# Designing a minibinder for a Melainabacteria nucleotidase

The target is a nucleotidase from Candidatus Melainabacteria, or possibly one domain of it.

Target sequence: MVNRKFGVDIGGVLIGRENDGTDTSFFGPNYLLTTQVPQAFESIKKLREADFDVYLVSKCGASTEKKTLDWLEHHNFYDLTNVDRNRVRFCRQRAEKAGICDEIGVTHFIDDRLEVLSYLVNVEHLFLINADAKEVRRYQHFLPKVNMVRTWPEVLDLALAALVS

Starting binder, 74 residues: MDEKLLKELLEELKPYLTEEELEKTEKEVREKMSDEEVRRFIDNMKHFNPWELDSIAAGGNFEEMFNYQEKKLQ

In silico complex, binder last:
């Protein structure tokens, strides 16, 4: 049995950033109303159904960690995706995300930041979702190492296609 | 240290940090930054999305925040 472990960043990958001009910003008072990135829960559920072990891995401070845990419960994330609560990891410093991925043996990772993906040197499959054009330009020498995608279904298609080979 | 400028920086960081983390950040800014560096940091923050700011501010890691925003916009 192939051990497939899919790491998922939270900010801008699972929890959305679509509503900067609205009351639903995650960094405003109505953070529980912030919506998921389109089709994220559904896609993670399908990864679980395809026998991926899914981990959430986020670099953030204590304030955002607490709000994130509240958000995950409020939106019923664990039940809707079948991800275990003990699969959530938080870290505080840049190098720690790579260390967590190495310790777990993460095979796939999705993030919206190219700079972050550049540190995950032992992860076989990297996905860059909704990348910021300025960051892509600044870190473009790493771009050939990632799969640039715009949506969660694209990630799912690529991850599942590799299984059929 | 220009106190209005320091207050402005801390207000910009407030959504991402706890009170304890803000106090630590204030102390480090006073010890390590000039008024000009603080002004530049505030101006540079306009170029980050909120999730990116949250990630670089994580835990009030002052050196990581400062070095990242300087590197990204040069």

The target site consists mostly of loops, which carry Arg17, Phe27, Cys60, Gly61 and Arg113, together with Lys59 on a strand and Ala62, Thr64 and Arg94 in helices. All structures and binding effects here are model predictions, not experimental findings.

## 1. P15K

What happens when lysine replaces a proline in a binder loop?

Result: P15K is predicted to destabilize the complex. Pro15 grazes the target's Phe27 and Lys67, whereas lysine finds no steady partner and the binder shifts. Proline's rigidity may help hold this loop in shape.

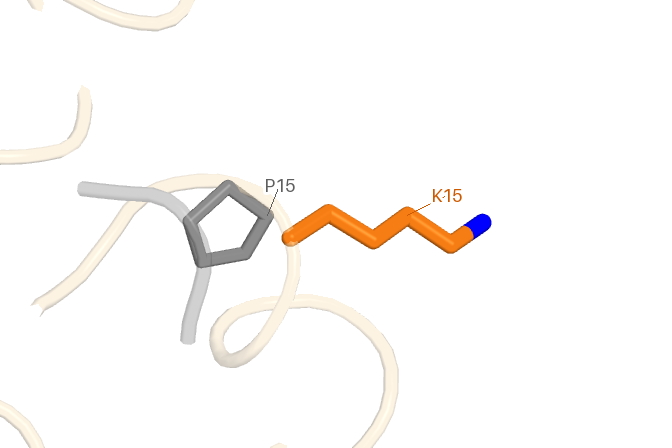
P15K, with the old binder overlaid on the new pose, in the close-up colours: old side chain gray, new orange, and target blue, though none is near enough to draw. Throughout, dashed lines are the polar contacts of just the one model drawn; the text counts only contacts that most of the models share.

## 2. Y68D

How does aspartate compare with tyrosine in the binder's fifth helix?

Result: The variant scores above the starting design and becomes the running best. Tyr68 only brushes the target's Arg94, Arg113 and Glu115. Aspartate forms a salt bridge with Arg94, which probably outweighs its closeness to the negative Glu115.

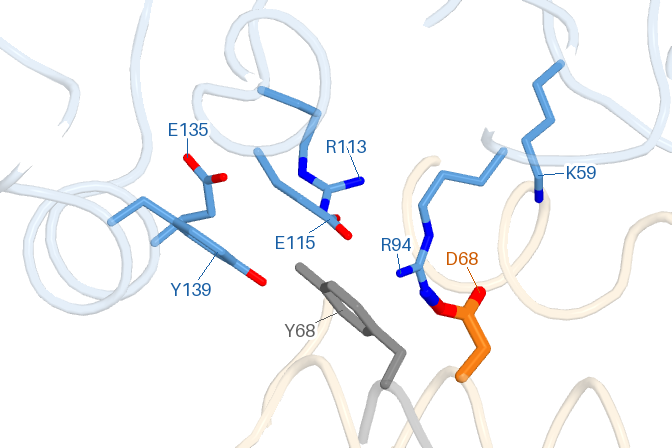
Y68D among target residues including Arg94, Arg113 and Glu115.

## 3. W51L

Can leucine stand in for tryptophan in the binder's fourth helix?

Result: W51L is expected to hurt greatly. Trp51 lies against the target's Gly11, Ile15, Arg17, Phe26 and Phe27 and hydrogen-bonds to the Gly16 backbone. With leucine, the binder cannot be placed reliably, suggesting that the broad ring anchors it.

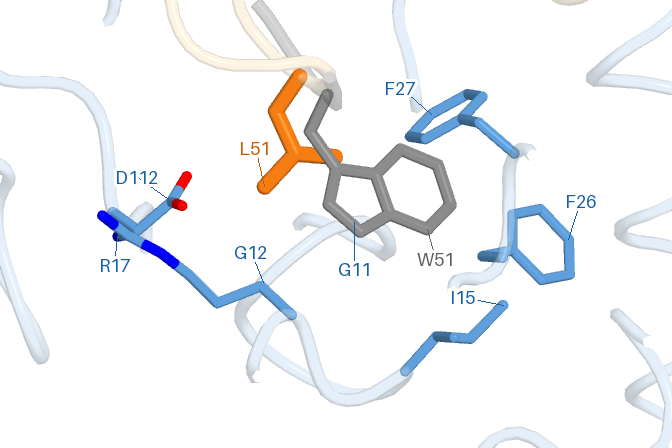
W51L with target Gly11, Ile15, Arg17, Phe26 and Phe27.

## 4. N49E

What does a negative charge do just before that helix?

Result: N49E scores far below the running best. Asn49 rests against the target's Arg17. Glutamate might seem a natural partner for arginine, but the variant yields no trustworthy pose, so the cause remains unclear.

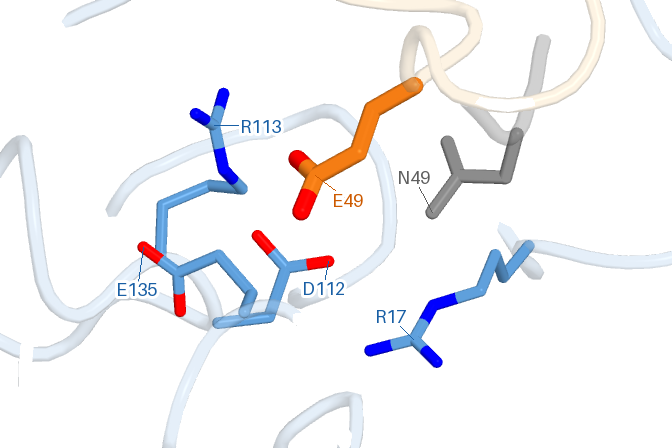
N49E, overlaid on the earlier pose, near target Arg17, Asp112, Arg113 and Glu135.

## 5. E64D+L73Q

What follows from a shorter acid and a new amide in the fifth helix?

Result: The pair is predicted to destabilize the complex. The binder's Glu64 and Leu73 lightly touch target Gln93 and Arg138, respectively, and neither replacement holds a contact. Binder Lys72 also loses a salt bridge to target Glu115. Either change could be responsible.

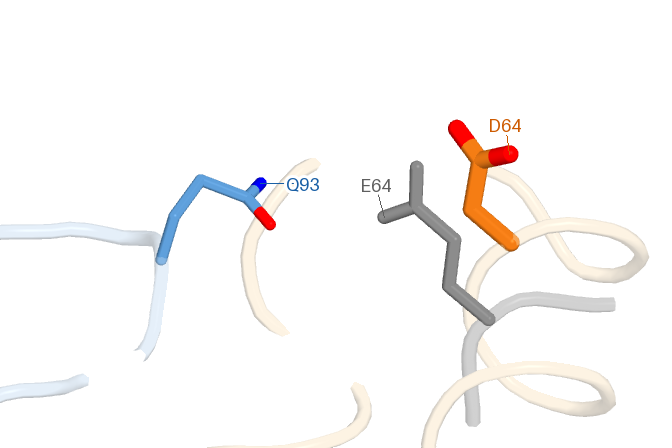
E64D beside target Gln93.

## 6. S55D

How does aspartate fare in place of a serine in the fourth helix?

Result: S55D is predicted to stabilize the complex and is carried forward. Ser55 hydrogen-bonds to the target's Lys59 through both backbone and side chain. Aspartate keeps the backbone bond and forms salt bridges with target Lys59 and Arg113. Pairing with two positive groups plausibly offsets the nearby Glu115 of the target.

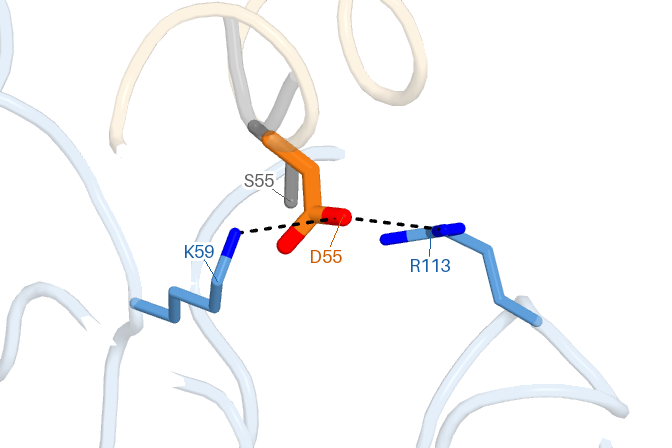
S55D with target Lys59 and Arg113.

## 7. Y16I+Q69L

What if aliphatic side chains replace a loop tyrosine and a helix glutamine?

Result: Together they are expected to help, and both join the running best. Ile16 meets target Phe27 as tyrosine does, while binder position 69 has no lasting contact either way. Binder Ala58 gains packing against target Arg92, and Glu52 of the binder loses both a repulsion and a salt bridge. Neither change can be credited alone.

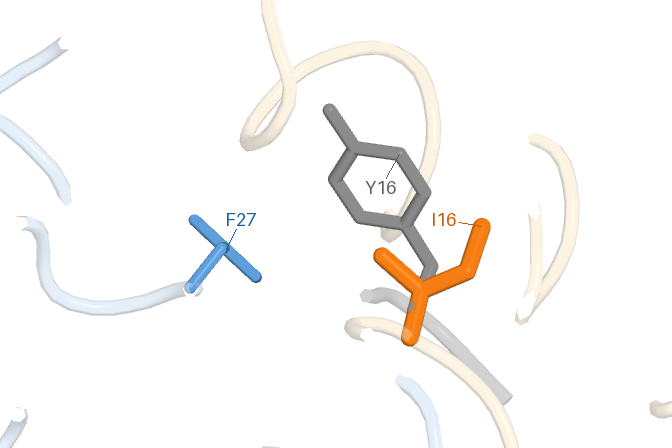
Y16I next to target Phe27.

## 8. E21D+N49Q

What comes of shortening one side chain and lengthening another, with their chemistry preserved?

Result: This variant falls far below the running best. The binder's Glu21 and Asn49 lose faint contacts with target Ala62 and Arg17, respectively, which hardly explains so large a drop. Position 49 may tolerate longer side chains poorly, as N49E also suggests, but E21D could contribute.

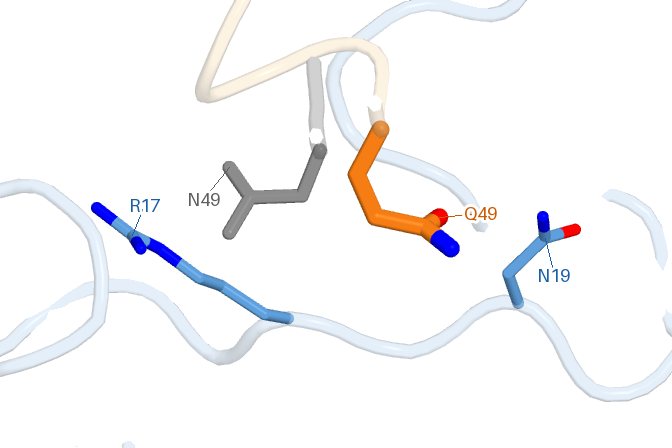
N49Q near target Arg17 and Asn19.

## 9. T18Y

How does an aromatic ring do in place of a loop threonine?

Result: T18Y is predicted to destabilize the complex strongly. Both residues sit against the target's Ala62 and Ser63, so the contacts explain little. Tyrosine may be too bulky beside this target helix.

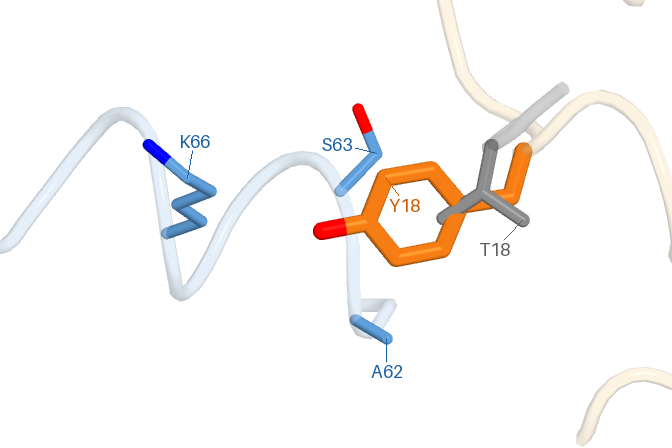
T18Y with target Ala62, Ser63 and Lys66.

## 10. A58L

What does leucine bring to the loop after the fourth helix?

Result: A58L is expected to hurt badly. Ala58 nestles against the target's Cys60 and Arg92, while leucine merely skims Arg92 and Gln93. The space seems suited to a methyl group.

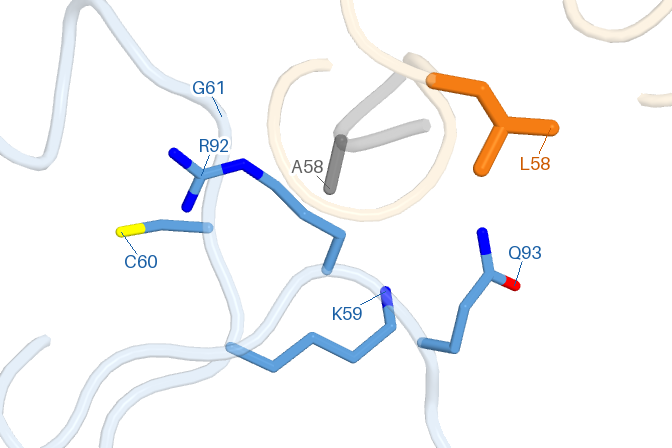
A58L near target Cys60, Arg92 and Gln93.

## 11. W51L

How does leucine at position 51 fare in the present running best?

Result: Again it scores far below tryptophan. Leucine reaches the target's Gly11, Arg17 and Phe27 but misses Ile15 and Phe26, and binder Thr18 loses target Ala62. A smaller hydrophobic group apparently cannot cover the patch that the ring spans.

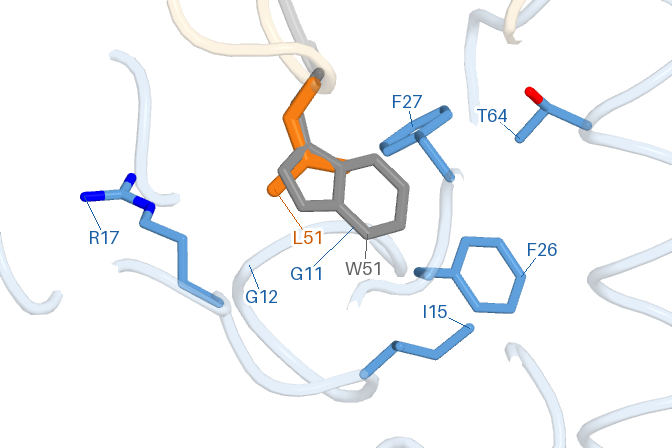
W51L with target Gly11, Ile15, Arg17, Phe26 and Phe27.

## 12. P15Y+A58L

What happens when tyrosine at binder position 15 accompanies that loop leucine?

Result: The model predicts a much less stable complex. Tyr15 keeps proline's contacts with target Phe27 and Lys67 and adds Gly28 and Pro29, while Leu58 touches target Lys59, Cys60 and Arg92. However, binder Ile16 loses target Phe27, and Trp51 loses target Arg17. Added bulk may displace existing packing, though A58L alone already scores poorly.

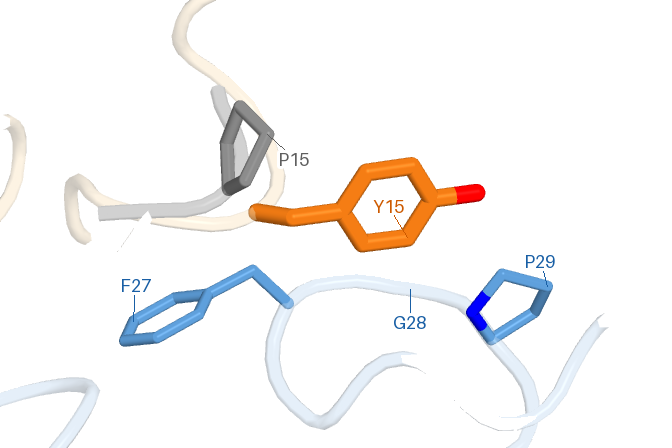
P15Y beside target Phe27, Gly28 and Pro29.

## 13. M33F+G60F+D68Y

What do two loop phenylalanines and a return to Tyr68 do together?

Result: The variant scores above the running best and replaces it. Neither binder position 33 nor 60 steadily touches the target, before or after. Binder Asp68 no longer holds its salt bridge by this stage, and tyrosine hydrogen-bonds to target Arg94. That bond may help, as might effects within the binder, but the three changes are not separated.

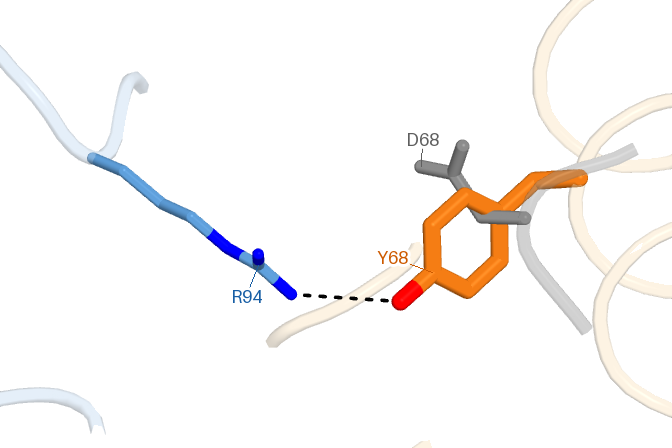
D68Y with target Arg94.

## 14. P15N+E21L+A58T

How does the binder respond to two polar loop residues and a leucine in its second helix?

Result: The trio is expected to hurt severely. In the running best, Pro15 contacts target Phe27 and Lys67, Glu21 grazes target Ala62, and Ala58 meets target Cys60 and Arg92. The variant's placement is too uncertain to read new contacts or single out a cause.

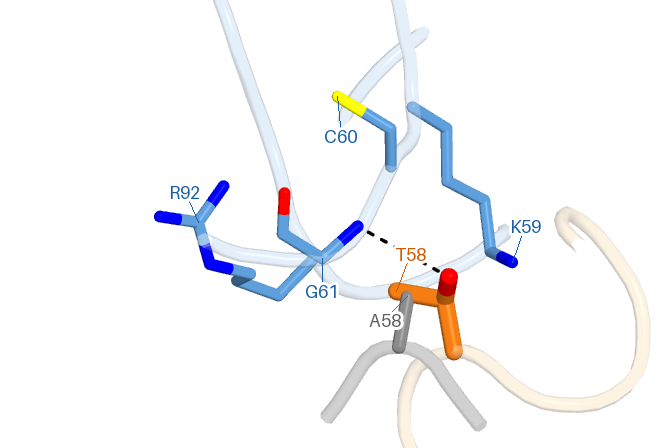
A58T near target Lys59, Cys60, Gly61 and Arg92.

## 15. D54N

Does an amide serve as well as an acid at this fourth-helix position?

Result: D54N is predicted to destabilize the complex greatly. Asparagine keeps aspartate's packing with target Phe27 and its hydrogen bond to Thr64, but loses Cys60 and the bond to the Gly61 backbone. Binder Trp51 also loses a hydrogen bond to target Asp20. The carboxylate, with two accepting oxygens, probably fits this spot better.

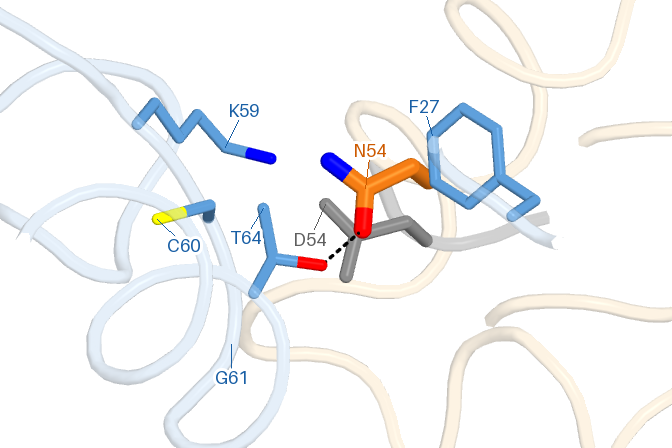
D54N with target Phe27, Cys60, Gly61 and Thr64.

## 16. P50F+G59L

What if larger hydrophobic residues replace a helix proline and a loop glycine?

Result: The pair scores well below the running best, a large drop. Phe50 meets target Phe27 as proline does, and Leu59 trades glycine's backbone hydrogen bond to target Gln93 for packing. Binder Asp54 loses target Cys60, and Tyr68 its bond to target Arg94. Either change might disturb the backbone's shape.

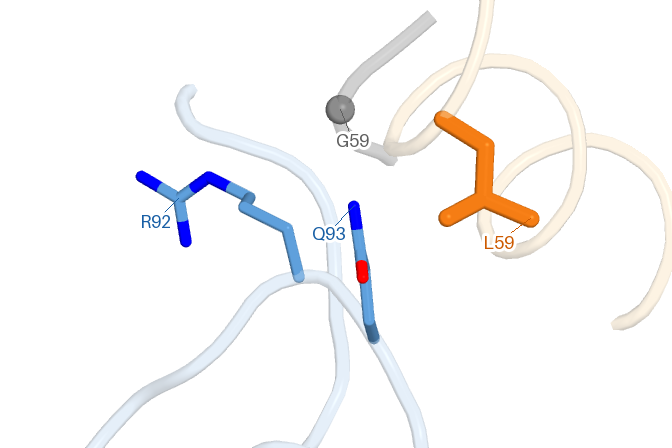
G59L near target Arg92 and Gln93.

## 17. P15N+D54T

How do asparagine at binder position 15 and threonine at 54 work together?

Result: A large loss of stability is predicted. Asn15 adds a hydrogen bond to the backbone of target Phe27. Thr54 keeps the bonds to target Gly61 and Thr64 but, like asparagine there, lacks the charge and the Cys60 contact. Binder Trp51 and Tyr68 lose their hydrogen bonds too. Losing aspartate may matter, though P15N could share the cost.

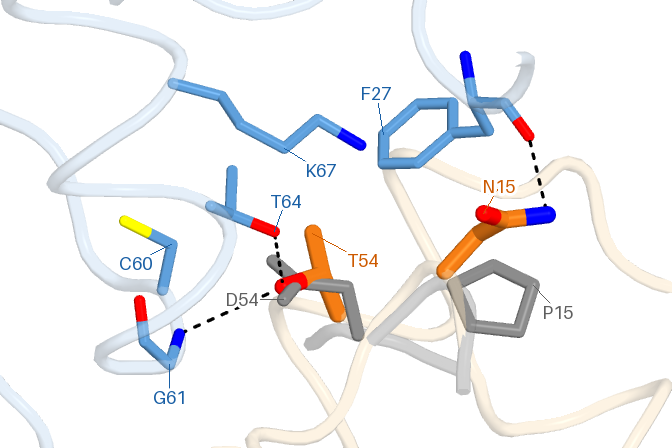
P15N+D54T with target Phe27, Cys60, Gly61, Thr64 and Lys67.

## What this target wants

The best design overall is variant 13, carrying Y16I+M33F+S55D+G60F+Q69L, with position 68 back at tyrosine. It scores far above the start, and its interface is predicted with confidence.

Final binder: MDEKLLKELLEELKPILTEEELEKTEKEVREKFSDEEVRRFIDNMKHFNPWELDDIAAGFNFEEMFNYLEKKLQ

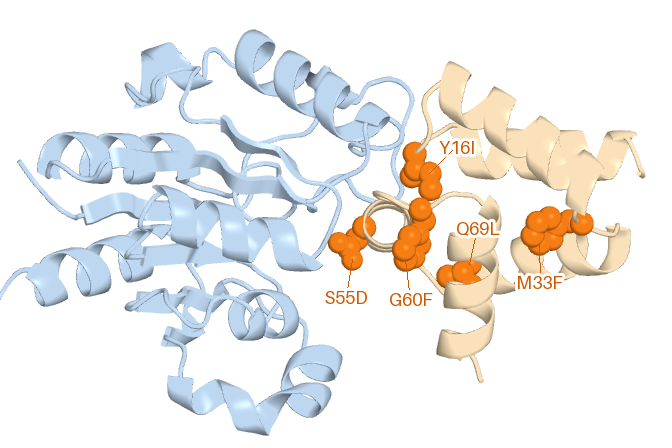
The final complex, with the target pale blue, the binder pale orange and side chains that differ from the start as orange spheres.

The predictions favor an interface centered on the binder's fourth helix: tryptophan at 51 across the target's patch around Phe26 and Phe27, aspartate at 54 bonding to target Gly61 and Thr64, and aspartate at 55 pairing with target Lys59 and Arg113.

Around this core, they favor compact binder residues: Thr18 against target Ala62 and Ser63, and Ala58 against target Cys60 and Arg92. Binder Pro15 and Asn49 also appear worth keeping. Binder Ile16 and Pro50 against target Phe27, Gly59 at target Gln93 and Tyr68 at target Arg94 are supported only by combined changes, and the preference at 68 seems to depend on context.

The predictions argue against shrinking binder position 51, neutralizing 54, enlarging 18 or 58, and replacing Pro15 or lengthening Asn49.